Client: How does an antibody grip a site that sets a strongly acidic loop beside aromatic and small nonpolar residues? My target is a barstar (barnase inhibitor) domain-containing protein from Actinomycetes.

Target: MSYDLAVWEGQRPTDNRSAGRVFEDLYDRFLDDDDAVHPPTERISAFVGALLNRWRDATEDVEEASPWAAGPLICGAGGPLVYLPLRWDRAEEASAYVADLADSMGLVCFDVQENGLRP

Starting Fv: VH: EVQLVQSGAEVKKPGASVKVSCKASGYNFFPSSMHWVRQAPGQGLEWIGGIILVSNEIYYRRKFQGRVTMTADTSTSTVYMELSSLRSEDTAVYYCARGKFDYKRRIIAIDYWGQGTLVTVSS VL: DVQVTQSPSSLSASVGDRVTITCRSSQSLLDRYGKNSLSWYLHKPGKAPQLLIYDASNRASGVPDRFSGSGSGTDFTLTISSLQPEDFATYYCLQYYEPPLTFGQGTKVEIK

Consultant: It has to accommodate charge while burying nonpolar surface. All structures and binding changes here come from computation, not measurement. H: and L: mark the binder's heavy and light chains, numbered sequentially rather than by an antibody scheme; unprefixed residues are the target's. Each mutant is compared with the working design, the best so far.

Client: H:Tyr27 grazes target Asp34 and Val37. Is H:Y27W favourable for binding?

Consultant: Yes, it is predicted to be, and this becomes the working design. Tryptophan also brushes Asp33, while H:Asn28 gains a hydrogen bond to the Cys75 backbone and H:Ser75 meets Pro72. The benefit may be indirect.

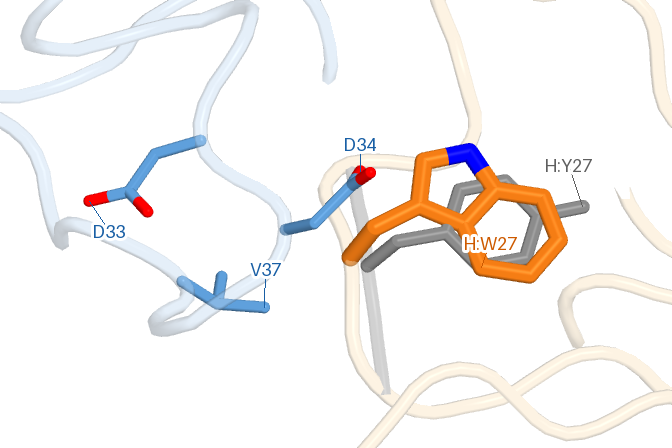
H:Y27W beside target Asp33, Asp34 and Val37, with the old side chain gray, the new orange and the target blue. The close-ups each come from a single predicted structure, whose polar contacts are dashed; the text counts only contacts that most of the models share.

Client: H:Phe30 rests against Ala70, Cys75, Gly76 and Pro85. H:Phe101 contacts Tyr83 and hydrogen-bonds through its backbone to target Tyr27, while H:Arg106 pairs with Asp4. Could H:F30M, H:F101Y and H:R106W boost binding?

Consultant: No, predicted binding falls sharply, and no reliable pose emerges. Losing an aromatic ring and a salt bridge could both hurt, but their effects cannot be separated.

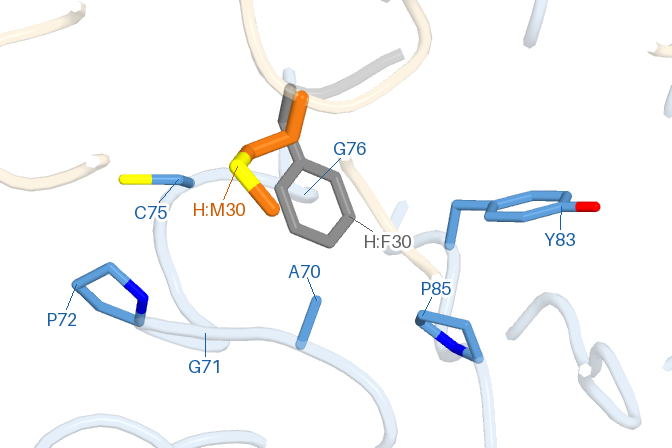
H:F30M overlaid on the earlier pose, near target Ala70, Cys75, Gly76 and Pro85.

Client: H:Asn28 hydrogen-bonds to the Cys75 backbone. What happens with H:N28K?

Consultant: Computed binding decreases greatly. Lysine reaches Leu31 and the Ala77 backbone instead, H:Lys100 gains a hydrogen bond to the Asp32 backbone, and H:Ser75 leaves Pro72. The short amide probably fits here in a way those new contacts cannot replace.

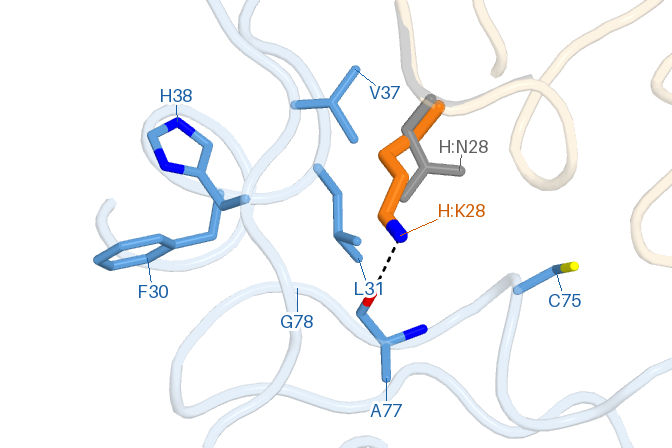
H:N28K among target Leu31, Cys75 and Ala77.

Client: L:Ser37 has no consistent target contact. Which way does L:S37P push binding?

Consultant: Essentially nowhere, in the prediction, so serine stays. Proline finds no partner either. H:Asn56 loses a hydrogen bond to the Ala69 backbone, suggesting that bond matters little.

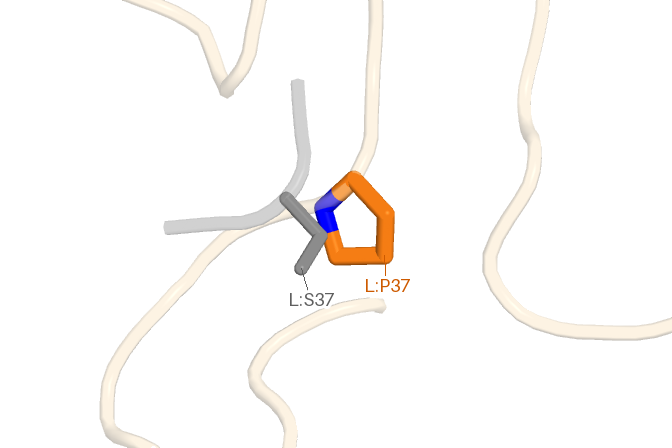
L:S37P, with no target residue close enough to draw.

Client: H:Phe30 covers Ala70, Cys75, Gly76 and Pro85. Is H:F30I alone a gain, a loss or neutral?

Consultant: A large predicted loss, leaving no dependable placement of the binder. Hydrophobicity alone seems insufficient: branched isoleucine probably cannot cover this patch as a flat ring does.

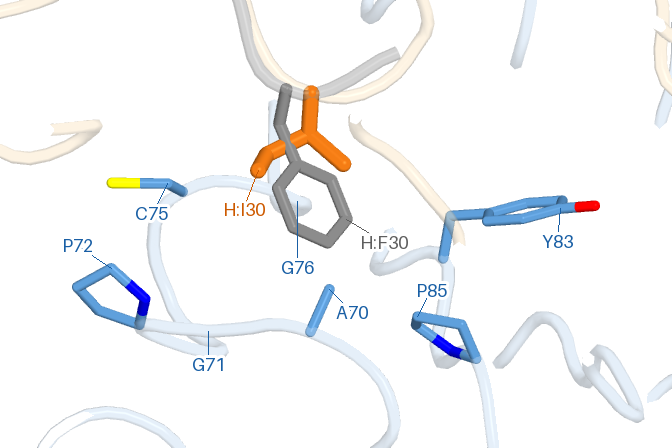
H:F30I facing target Ala70, Cys75, Gly76 and Pro85.

Client: H:Pro31 skims target Tyr27 and Leu31, while H:Tyr103 nestles among Phe23, Tyr27, Tyr83 and Val112. Are H:P31K and H:Y103W favourable together?

Consultant: No, they are modelled as unfavourable, and the pose changes. Lysine only grazes Cys75. Tryptophan keeps Tyr27 and Tyr83 but trades Phe23 and Val112 for Leu31, Cys75, Gly76 and Pro85. Its bulk, or lysine's charge near nonpolar surface, may drive the rearrangement.

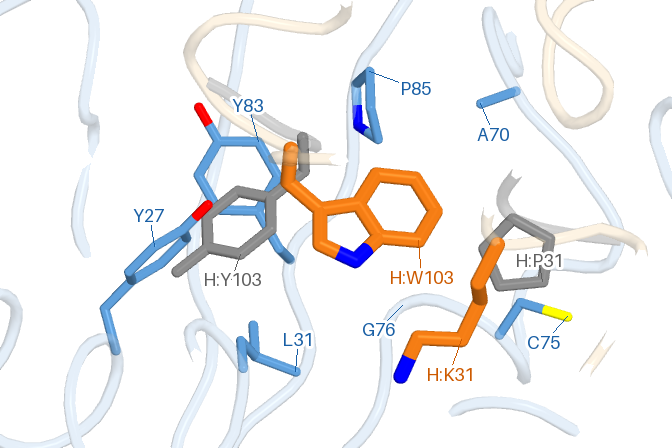
H:Y103W and H:P31K near target Tyr27, Leu31, Cys75 and Tyr83, with the old binder overlaid on the new pose.

Client: H:Trp27 brushes Asp33, Asp34 and Val37; L:Tyr33 and L:Tyr97 lack stable target contacts. Could H:W27Y, L:Y33E and L:Y97L strengthen binding?

Consultant: No, they are expected to weaken it. H:Tyr27 grazes Asp34 and Val37, and neither light-chain position engages. H:Pro31 settles against Leu31, but H:Asn28, H:Asn56 and H:Ser75 lose contacts. Those losses may contribute, though no single substitution can be blamed.

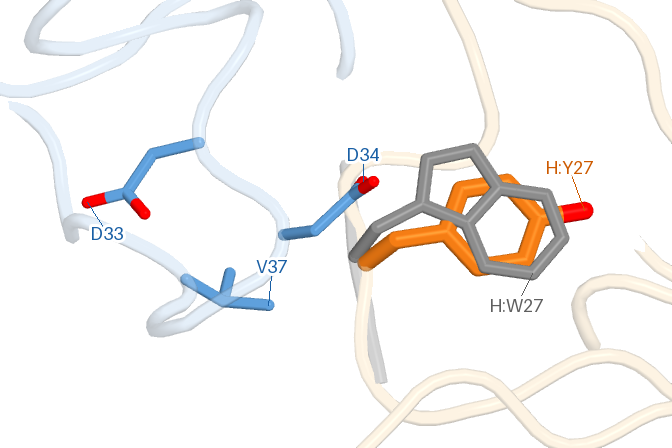
H:W27Y beside target Asp33, Asp34 and Val37.

Client: H:Leu53 just reaches Ala70, and H:Tyr103 sits against Phe23, Tyr27, Tyr83 and Val112. What happens if I introduce H:L53Y and H:Y103M?

Consultant: Predicted binding drops steeply, and the pose becomes uncertain. Methionine may fit the aromatic cluster poorly, or the new tyrosine may crowd Ala70.

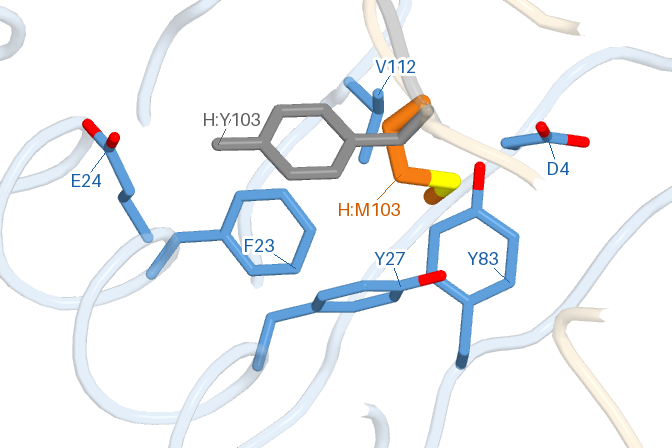
H:Y103M overlaid on the earlier pose, among target Phe23, Tyr27, Tyr83 and Val112.

Client: H:Phe30 covers the Cys75 patch, H:Asn56 hydrogen-bonds to the Ala69 backbone, and H:Lys100 forms salt bridges with Asp32 and Asp34. Where do H:F30L, H:N56V and H:K100H push binding?

Consultant: Far downward, by computation, with no trustworthy pose. Histidine is mostly uncharged at neutral pH, so weakened salt bridges are plausible culprits alongside the missing phenyl ring.

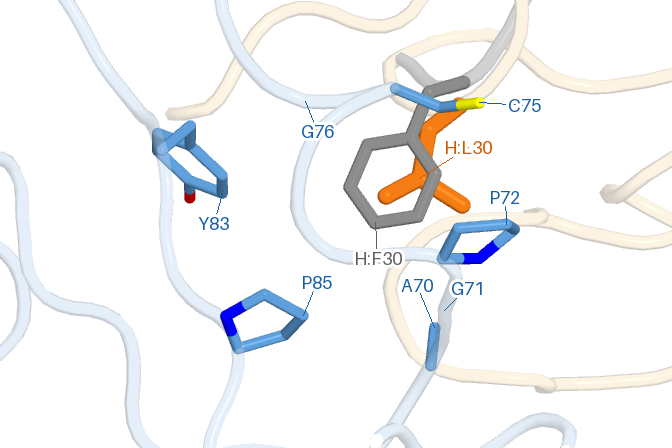
H:F30L near target Ala70, Cys75, Gly76 and Pro85.

Client: H:Gly26 skims Asp33, Asp34 and Val37, and H:Asn56 has its Ala69 hydrogen bond. How would you label H:G26H with H:N56L?

Consultant: A large modelled loss. Histidine grazes Asp34, leucine lies against Ala70, and new hydrogen bonds link H:Glu1 to Asp34 and Asp35, and H:Tyr103 to Glu24. These contacts do not explain the loss; perhaps the loop needs glycine's backbone freedom.

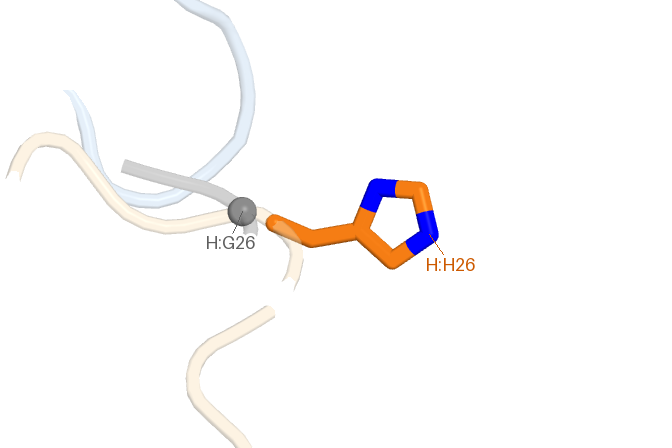
H:G26H, with no target residue near enough to show.

Client: H:Asn28 hydrogen-bonds to Cys75, H:Val54 touches Pro85, and H:Lys100 pairs with Asp32 and Asp34. Is a mutant with H:N28F, H:V54S and H:K100R favourable?

Consultant: No, it is predicted to be strongly unfavourable, without a convincing pose. Arginine preserves charge but alters geometry, phenylalanine cannot make the amide's hydrogen bond, and serine offers less nonpolar surface. Any could contribute.

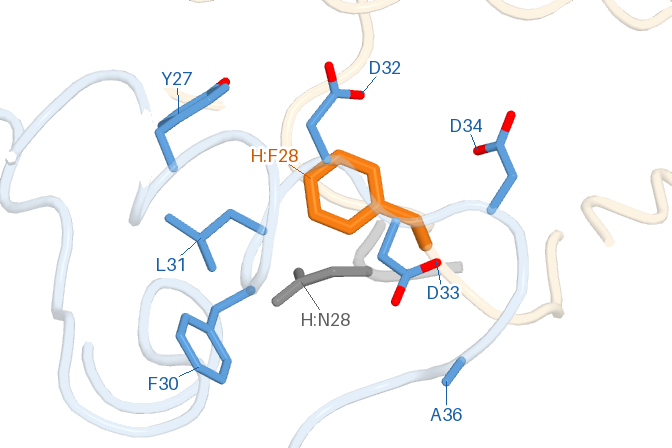
H:N28F overlaid on the earlier pose, near target Leu31, Asp32 and Asp34.

Client: H:Pro31 lightly touches target Tyr27 and Leu31; L:Lys35 has no regular target partner. Could H:P31I with L:K35D boost binding?

Consultant: Yes, predicted binding improves, and both join the working design. Isoleucine presses against Tyr27 and Leu31, while aspartate stays unengaged. The H:Asn56 hydrogen bond and H:Ser75 contact disappear. Fuller nonpolar packing is a plausible cause, although neither substitution is tested alone.

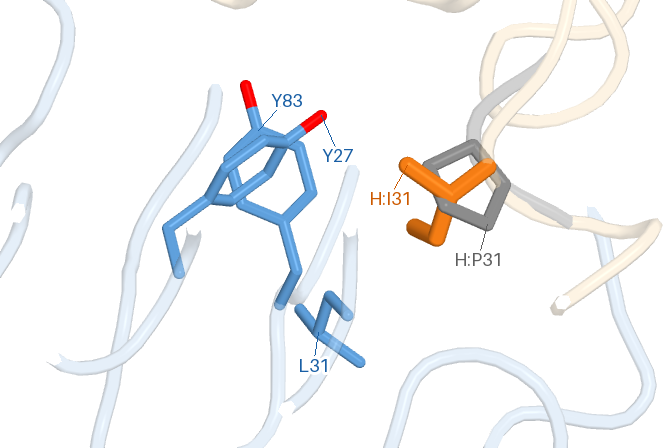
H:P31I beside target Tyr27, Leu31 and Tyr83.

Client: H:Trp27 still brushes Asp33, Asp34 and Val37; H:Ile108 and L:Leu101 make no lasting target contact. What happens with H:W27Y, H:I108T and L:L101F?

Consultant: Computed binding increases, and all three are kept. Tyrosine retains those glancing contacts, and the other two remain unengaged. H:Ile31 gains Tyr83, while H:Glu57 loses its packing against Met1. Subtle loop repositioning might explain the gain; tryptophan is apparently dispensable in this setting.

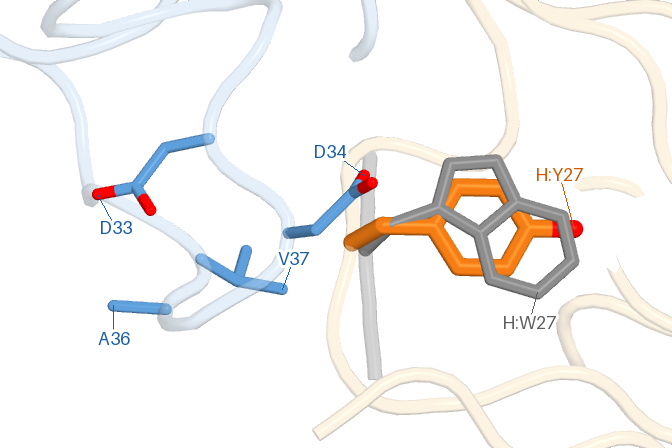
H:W27Y near target Asp33, Asp34, Ala36 and Val37.

Client: H:Asn56 now only skims Ala69 and Ala70. In which direction does H:N56M push binding?

Consultant: Predicted binding stays about level, so asparagine remains. Methionine skims the same residues, and H:Glu57 regains its Met1 packing. The position seems peripheral.

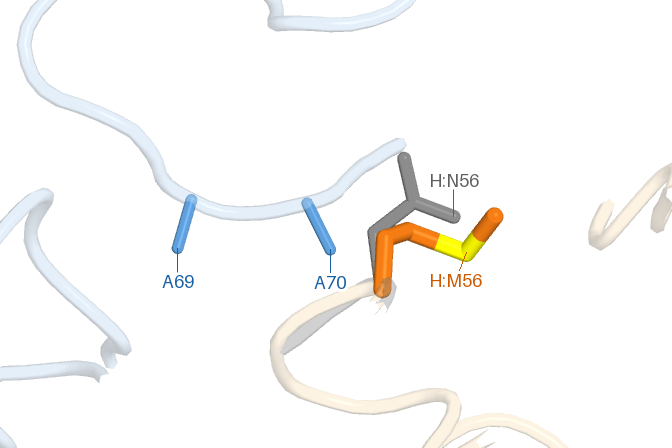
H:N56M beside target Ala69 and Ala70.

Client: Which design comes out best overall?

Consultant: The one carrying H:P31I, H:I108T, L:K35D and L:L101F, with H:Tyr27 restored. It is predicted to bind far better than the start, with a confidently modelled interface.

Final Fv: VH: EVQLVQSGAEVKKPGASVKVSCKASGYNFFISSMHWVRQAPGQGLEWIGGIILVSNEIYYRRKFQGRVTMTADTSTSTVYMELSSLRSEDTAVYYCARGKFDYKRRITAIDYWGQGTLVTVSS VL: DVQVTQSPSSLSASVGDRVTITCRSSQSLLDRYGDNSLSWYLHKPGKAPQLLIYDASNRASGVPDRFSGSGSGTDFTLTISSLQPEDFATYYCLQYYEPPFTFGQGTKVEIK

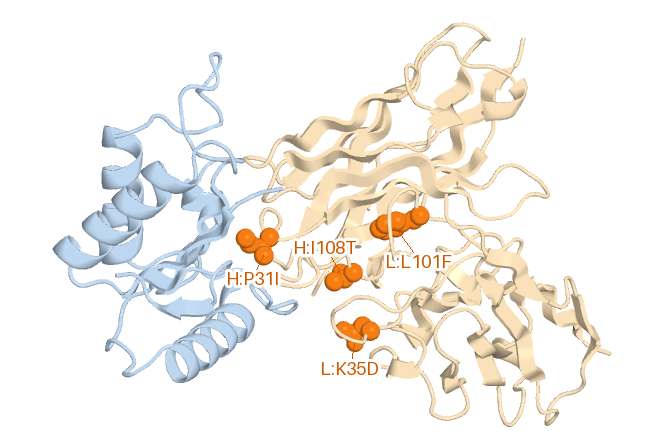
The final complex, with the target pale blue, the binder pale orange and side chains differing from the start as orange spheres.

Client: What does this target want from a binder?

Consultant: The predictions favour a heavy-chain interface. Single substitutions give the clearest support to a flat aromatic at H:Phe30 and a short hydrogen-bonding amide at H:Asn28, both against Cys75.

Contacts and combined mutants suggest the rest: aliphatic side chains at H:Ile31, against target Tyr27, Leu31 and Tyr83, and at H:Val54, against Tyr83 and Pro85; aromatics at H:Phe101 and H:Tyr103 around Tyr83; and positive charges, with H:Arg98 facing Asp34, H:Lys100 facing Asp32 and Asp34, and H:Arg106 facing Asp4.

The predictions argue against replacing the H:Phe30 ring with an aliphatic chain or enlarging H:Asn28. More tentatively, they discourage disturbing H:Gly26, H:Tyr103 or the salt bridges. Extra contacts alone do not assure better predicted binding.